# A minibinder for a Streptomyces DUF695 domain

The surface our binder covers is a stretch of beta sheet and the loops around it, on a DUF695 domain-containing protein from Streptomyces. Aromatic and aliphatic side chains lie there among many acidic ones. Every structure and outcome here is a model prediction, so experiments might show different effects on binding.

The target sequence is: MSRFKPFAGFQKEFEIKIGPAIAAWNREEFAVEIREEVERILDFSFDPKETTRTDDGGYYFWYTDDRFEATLIVDDPDNEFPFDRIPVDLDVRSNLDEVPDWELVESLYDRLDALGKYYLLAMSHNSALIASNYDVGDKW

Our 64-residue starting binder is: MSDDNRLGENLTPGRREALIRHLRSKYRFYLASGYLSRAEVIAIIERKIRKFGLAPSALDEVKA

Predicted structure:
């Protein structure tokens, strides 16, 4: 049974939060790495001219075409467990009626998880926790 | 300030809409998680609003 399908709904709000599974990482290097992985998995390239840098050096990548819309944000980790390990947010929405958002996001989550090098946390419509591959506690 | 300031003030409507949706999801998710107080979540969102060059009134859109 799909973990994501039960959370399908009218709002297109699925998100994968991503972090490096190593202690010694560099935000700029990780931003390039995760951008390239997302580009490879979804078969597209972010337009460098559409990249916005924040005042503190974070990243906002955005892309849309007839297949999907992707938002990839690389920021500092927020300070509180369990969010302190997942500085990257990836929002993907399908632009094709025949491809549901949940199916696209589940595929992306599973392919990122299969690489074996990221902490992952997926959330859905109404901000429900769908899945994680690391200890996120039990207050949900 | 020159006309070359492109951060936030030059977001297309589509990019701005995507960013607001993202922040709204983060706001709701953090509130629902049980790990952060409302005040902590609001402070986080306000900082991000500033980082992306959005007007302070964008907080109202996020909380909507």
């Amino acid at each position: 049974m799909s973990r994501f399908k039960p959370f399908a709904g009218f709002q297109k709000e699925f998100e994968i939060k991503i972090g490096p599974a190593i202690a010694a990482w560099n935000r700029e290097e990780f931003a390039v790495e995760i951008r390239e992985e997302v580009e490879r998995i979804l078969d597209f390239s972010f337009d460098p001219k559409e990249t916005t840098r924040t005042d503190d050096g974070g990243y906002y990548f955005w892309y849309t075409d007839d297949r999907f819309e992707a938002t990839l944000i690389v920021d500092d980790p927020d300070n509180e467990f369990p969010f302190d390990r997942i500085p990257v947010d990836l929002d993907v929405r399908s632009n094709l009626d025949e491809v549901p958002d949940w199916e696209l996001v589940e595929s992306l989550y599973d392919r990122l998880d299969a690489l074996g090098k990221y902490y992952l946390l997926a959330m859905s419509h109404n901000s429900a926790l769908i899945a994680s591959n690391y200890d996120v506690g039990d207050k949900w | 300030m020159s006309d070359d300031n492109r951060l936030g003030e030059n977001l297309t409507p589509g990019r701005r809409e995507a960013l607001i949706r993202h922040l709204r999801s983060k706001y709701r998710f953090y509130l629902a998680s049980g790990y952060l107080s409302r005040a902590e979540v609001i402070a986080i969102i306000e900082r991000k609003i500033r980082k992306f060059g959005l007007a302070p009134s964008a907080l109202d859109e996020v909380k909507a």

The binder meets this surface mainly through its second and third helices and the loop between them. Mutations are always in the binder, and we compare each mutant with the parent sequence, meaning the best design so far.

1. We begin with Arg15Gln/Tyr35Arg, a large predicted loss. In the parent, Arg15 on helix 2 forms a salt bridge with the target's Glu50 and lies against its Tyr60 and Trp62. Tyr35, in the loop after that helix, nestles among the target's Phe81, Pro82, Lys139 and Trp140 and hydrogen-bonds to nearby backbone. Glutamine lacks the charge for the first site, and arginine lacks the ring for the second. The mutant has no reliable placement, and either change could be responsible.

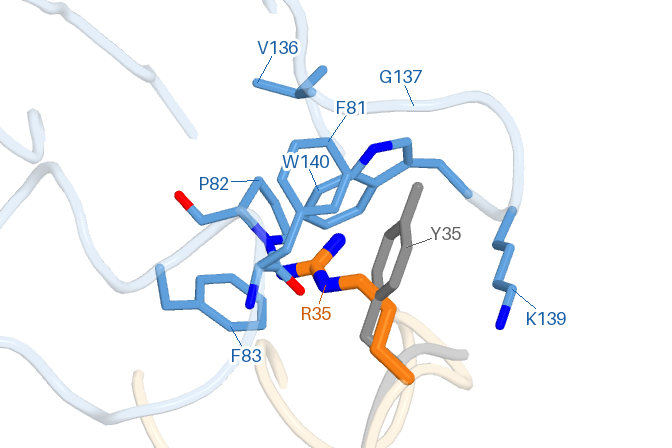
Tyr35Arg is overlaid on the parent's pose near target Phe81, Pro82, Lys139 and Trp140, with the old side chain gray, the new one orange and target residues blue. These views use one predicted model apiece and draw its polar contacts as dashes; only those that persist from model to model count as bonds in the text.

2. With Arg21Pro/Ser25Leu, the modelled interface deteriorates sharply. Arg21 on helix 2 pairs with the target's Glu69, while Ser25, a turn along, only grazes the target's Glu15 and Met123. Proline removes the charge and tends to break helices, and leucine may be too bulky for its spot. With no dependable pose to inspect, these remain inferences.

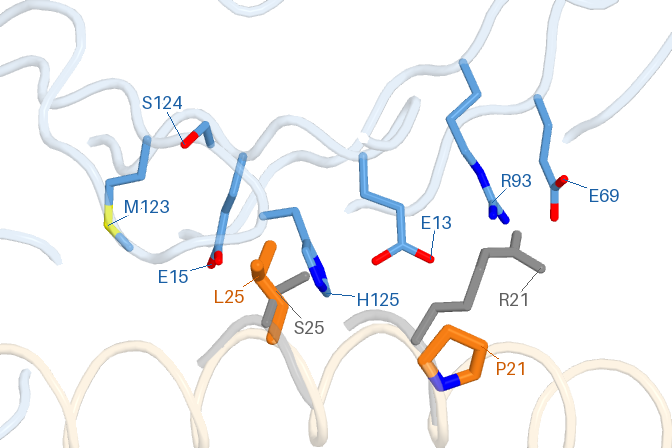
Arg21Pro and Ser25Leu are shown with target Glu15, Glu69, Arg93 and Met123.

3. Tyr35Phe/Lys51Gly is expected to be a weaker binder. Phenylalanine still touches the target's Pro82, Lys139 and Trp140, but loses Phe81 and the hydrogen bonds to the backbone of Val136 and Asp138, which suggests a job for tyrosine's hydroxyl. On helix 3, glycine trades Lys51's salt bridges with the target's Asp56 and Asp75 for a backbone hydrogen bond to its Asp55. Both mutations give up polar contacts, and we cannot divide the cost between them.

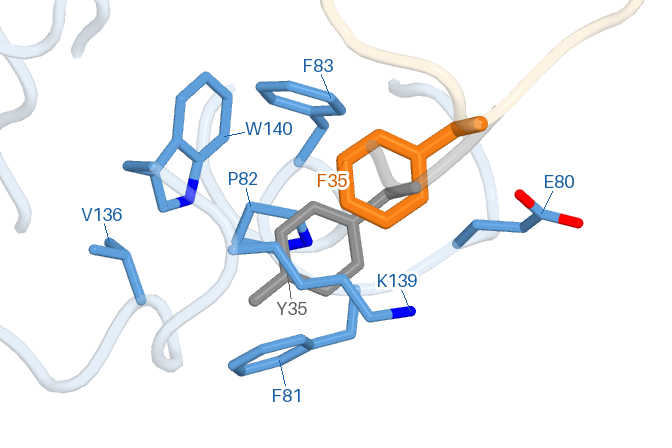
Tyr35Phe is shown with target Phe81, Pro82, Val136, Lys139 and Trp140.

4. Next comes Leu19Phe/Lys26Arg, and the modelled interface deteriorates. Both positions are on helix 2. Phenylalanine keeps leucine's contact with the target's Tyr60 and also reaches Ile73. Arginine, like lysine, pairs with the target's Asp89 while sitting near the positive charge of its Lys17. Elsewhere, the binder's His22 loses a hydrogen bond to target Asp91, and its Lys48 loses a salt bridge to target Asp78. The larger side chains may be unsettling other contacts.

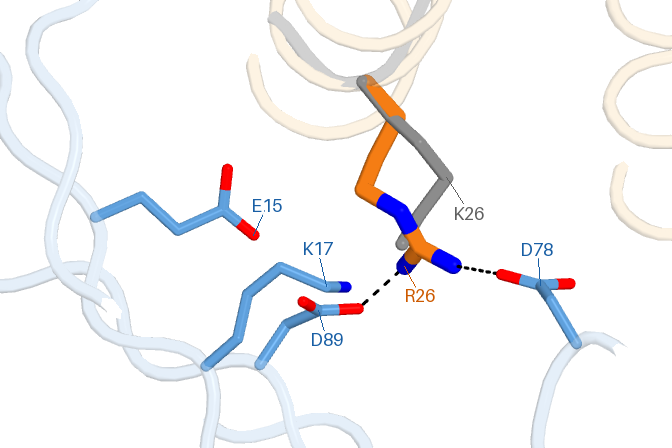
Lys26Arg is shown with target Glu15, Lys17, Asp78 and Asp89.

5. For Arg15Asp/Lys51Ala, the predicted loss is large. Aspartate puts a negative charge where arginine paired with the target's Glu50, and alanine cannot make lysine's salt bridges to the target's Asp56 and Asp75. No trustworthy pose emerges, plausibly because two acidic patches lose their partners at once.

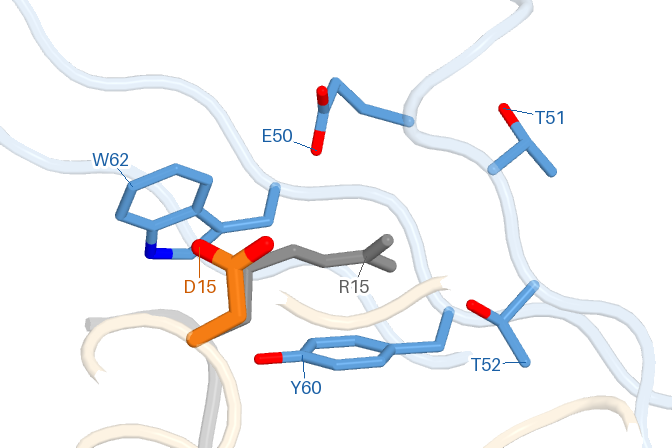
Arg15Asp is overlaid on the parent's pose beside target Glu50, Thr52, Tyr60 and Trp62.

6. Leu7Asp/Lys26Met is expected to be a stronger binder. On helix 1, aspartate gives up leucine's contact with the target's Thr52 and finds no lasting replacement. Methionine at 26 sacrifices the salt bridge to the target's Asp89, but rests against that residue and Ile73, and brings no positive charge near the target's Lys17. The binder's His22 also gains a hydrogen bond to target Thr71, while losing the one to Asp91. A neutral, flexible side chain may suit position 26 better than lysine or arginine, although this pair does not isolate it. We carry both mutations forward.

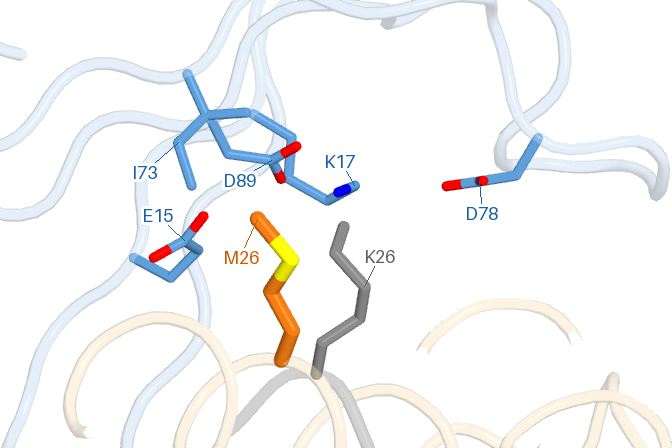
Lys26Met is shown with target Lys17, Ile73 and Asp89.

7. Arg28Met/Phe52Leu is expected to be a much weaker binder. On helix 2, methionine exchanges arginine's contact with the target's His125 for a backbone hydrogen bond to Ser127. On helix 3, Phe52 spreads across the target's Thr54, Gly58, Tyr59, Tyr60 and Ile73, and leucine retains only Ile73. That patch seems to call for a broad, flat ring, though the change at 28 may contribute too.

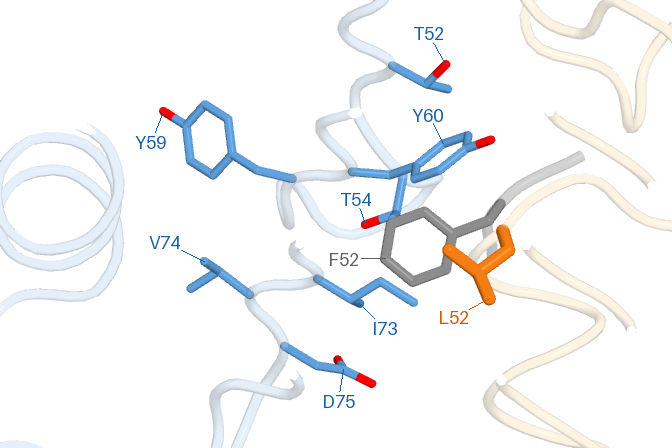
Phe52Leu is shown with target Thr54, Tyr59, Tyr60 and Ile73.

8. Ala32Val/Lys48Thr gives a predicted loss. At the end of helix 2, alanine just brushes the target's Ser127, whereas valine makes contact with its Ala128. On helix 3, Lys48 forms salt bridges with the target's Asp75 and Asp78, and the short, neutral threonine scarcely reaches Asp75. The binder's neighbouring Arg47 loses its bridge to Asp75 too. The added nonpolar contact probably cannot repay the lost charge pairing.

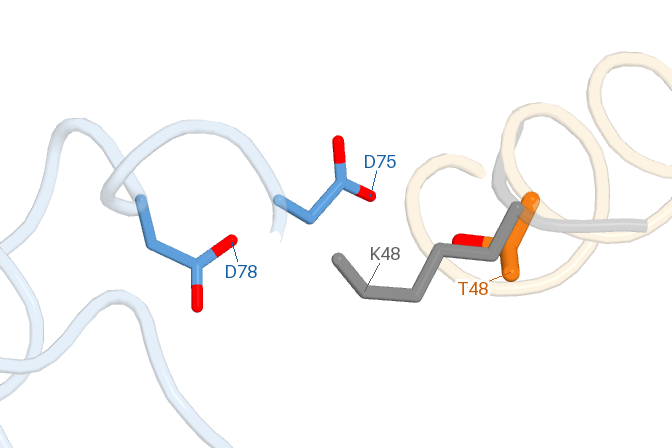
Lys48Thr is shown with target Asp75 and Asp78.

9. When we make Asp4Glu/Lys51Gln, the modelled interface deteriorates greatly. On helix 1, Asp4 lies near the like-charged Asp55 of the target, while glutamate makes no persistent contact. Glutamine at 51 hydrogen-bonds to the target's Asp56 but forfeits the salt bridges to both Asp56 and Asp75. Those bridges are the likelier cause, since the glycine and alanine mutants also lack this charge, but the contacts do not explain why this loss is so large.

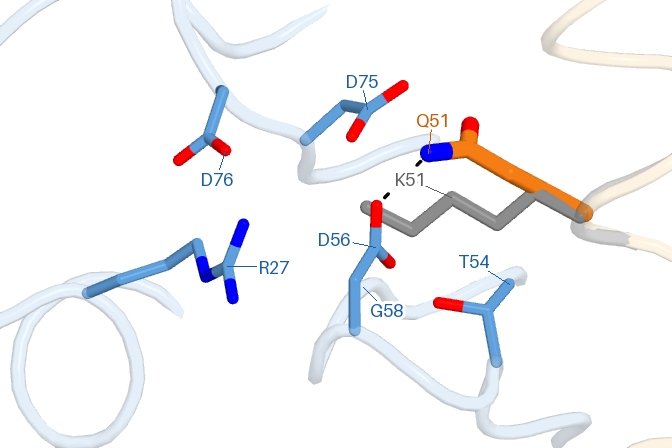
Lys51Gln is shown with target Arg27, Thr54, Asp56, Asp75 and Asp76.

10. Leu11Phe/Gly34Asp brings a predicted gain. In the loop before helix 2, leucine hardly meets the target's Thr52, whereas phenylalanine settles against its Tyr60, ring against ring. In the loop after that helix, glycine only skims the target's Lys139, while aspartate lies against it and makes a backbone-to-backbone hydrogen bond. Both ends of the helix appear better secured, even though the binder's Lys48 loses its bridge to target Asp78. Either mutation may drive the gain, and both join the parent sequence.

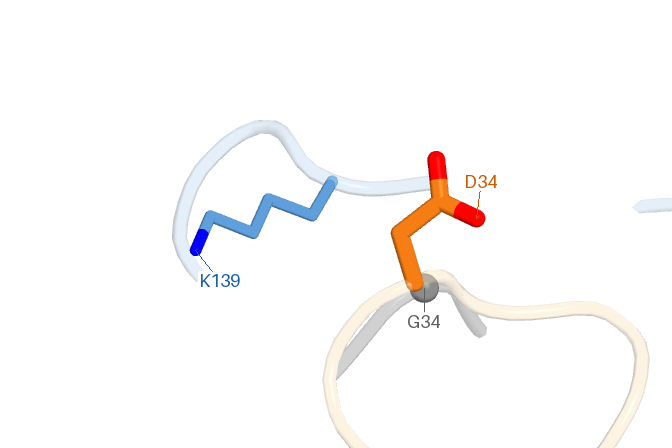
Gly34Asp is shown with target Lys139.

11. Ala32Glu/Leu36Ala produces a large predicted loss. Ala32 sits at the fringe of the target's Asn126 and Ser127, and Leu36, in the following loop, leans on the target's Phe83. Glutamate adds bulk and charge, while alanine is probably too short to cover that ring. The mutant cannot be placed with confidence, so we cannot tell which matters more.

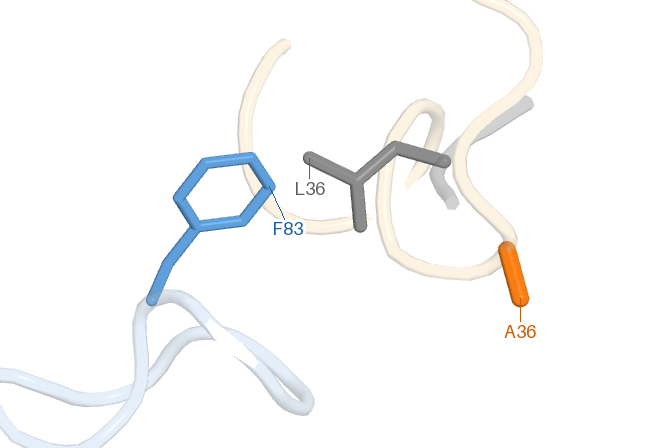
Leu36Ala is overlaid on the parent's pose beside target Phe83.

12. His22Asp/Phe52Asn is expected to be a far weaker binder. His22, in the middle of helix 2, hydrogen-bonds to the target's Glu15 and Thr71 and lies against its Ile73, Asp89, Leu90 and Asp91. Aspartate would put a negative charge among those acids. Asparagine at 52 would offer a small polar group to the patch that phenylalanine covers. No convincing pose results, and both substitutions look chemically ill-suited.

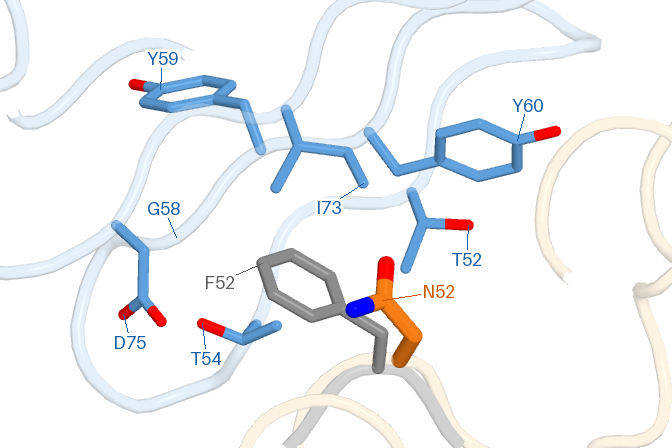
Phe52Asn is overlaid on the parent's pose among target Thr54, Gly58, Tyr59, Tyr60 and Ile73.

13. With Arg15Phe/Leu19Gln, the modelled interface deteriorates severely. Phenylalanine still meets the target's Tyr60 and Trp62, but the salt bridge to Glu50 and the hydrogen bonds to Thr52 and Tyr60 disappear. Glutamine at 19 keeps touching the target's Tyr60, yet loses leucine's backbone hydrogen bond to it and the contact with Ile73. Covering the aromatic rings may not be enough at 15, though the polar residue at 19 could share the cost.

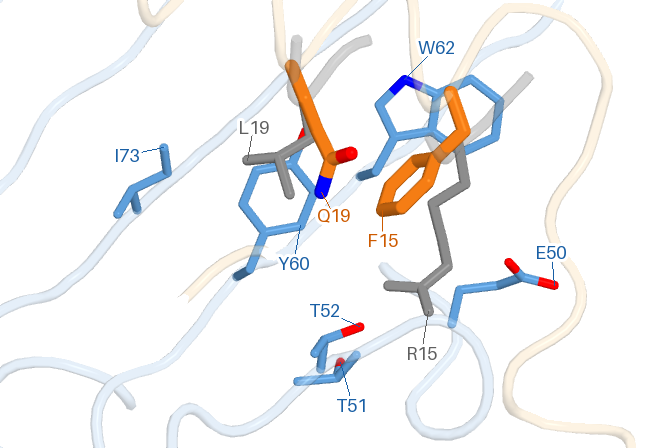
Arg15Phe and Leu19Gln are shown with target Glu50, Thr52, Tyr60, Trp62 and Ile73.

14. The predicted loss from Arg15Thr/Ala18Gly is large. Of arginine's partners on the target, threonine keeps only Tyr60. A turn along helix 2, glycine loses alanine's contact with the target's Trp62 and may also loosen the helix. The binder shifts position, with its Phe11 leaving target Tyr60 and its His22 leaving target Thr71. I read this as the start of helix 2 losing its anchorage.

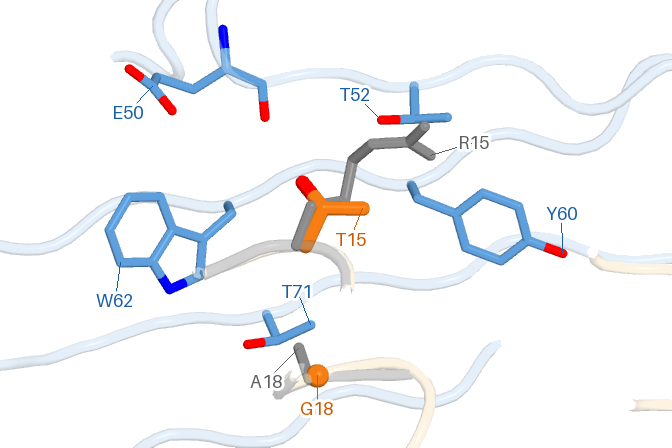
Arg15Thr and Ala18Gly are shown with target Glu50, Tyr60, Trp62 and Thr71, the parent binder overlaid on the mutant's pose.

15. Phe11Val/Ala18Leu is expected to be a substantially weaker binder. Valine removes the ring that meets the target's Tyr60, and leucine adds bulk where alanine already touches the target's Trp62. The pose is too uncertain to show new contacts. Together with the glycine mutant, this hints at a methyl-sized space at 18, although neither change is tested alone.

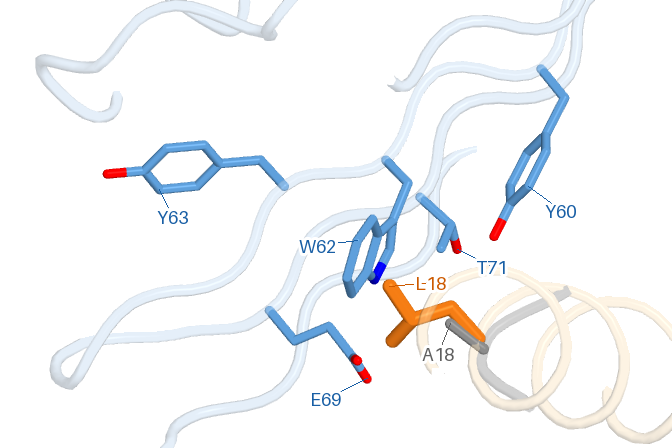
Ala18Leu is overlaid on the parent's pose near target Tyr60, Trp62, Glu69 and Thr71.

16. Asp34Gly/Phe52His comes out as a predicted loss. Restoring glycine removes the backbone hydrogen bond to the target's Lys139 and leaves only a glancing contact. Histidine at 52 keeps the target's Thr54, Tyr60 and Ile73 but loses Gly58, Tyr59 and Asp75. The loss is milder than in the leucine and asparagine mutants, consistent with a flat ring partly filling the role, though the accompanying mutations differ.

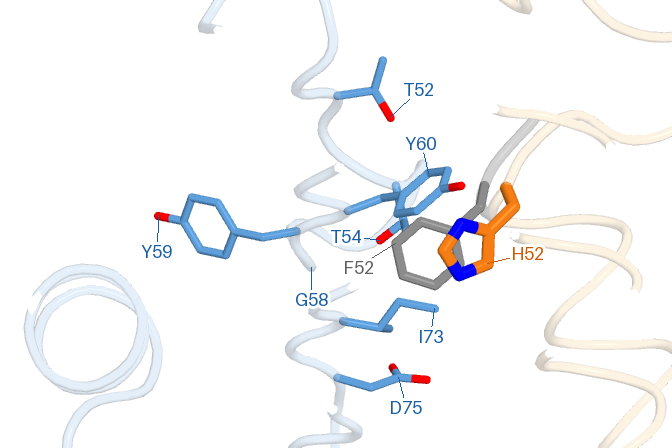
Phe52His is shown with target Thr54, Gly58, Tyr59, Tyr60, Ile73 and Asp75.

The best design overall is therefore mutant 10, which carries Leu7Asp/Leu11Phe/Lys26Met/Gly34Asp. Its interface is modelled with confidence, and it is expected to be a much stronger binder than the starting design.

Its sequence is: MSDDNRDGENFTPGRREALIRHLRSMYRFYLASDYLSRAEVIAIIERKIRKFGLAPSALDEVKA

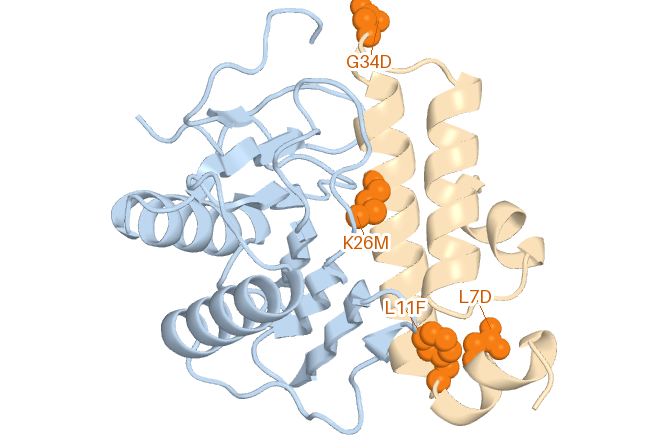
The final complex is shown with the target pale blue, the binder pale orange and the side chains that differ from the start as orange spheres.

So what does this target want from a binder? Because the mutations come in pairs, each preference is an inference. Along helix 2, the predictions favor arginine at 15, which serves both the target's Glu50 and its Tyr60 and Trp62 rings. Around it they favor phenylalanine at 11, alanine at 18 and leucine at 19. Further on, they favor arginine at 21 for the target's Glu69, histidine at 22 among its polar strand residues, and neutral methionine at 26 beside its Ile73. The binder's Phe29 and Tyr30 also make extensive contacts, but remain untested.

In the following loop, the predictions favor aspartate at 34 against the target's Lys139, tyrosine at 35 for both its ring and its hydroxyl, and leucine at 36 over the target's Phe83. On helix 3 they favor lysines at 48 and 51 facing the target's aspartates, and phenylalanine at 52 across its sheet. They disfavor removing those positive charges, placing acids at 15 or 22, shrinking the side chain at 52, crowding position 18, and putting proline inside helix 2.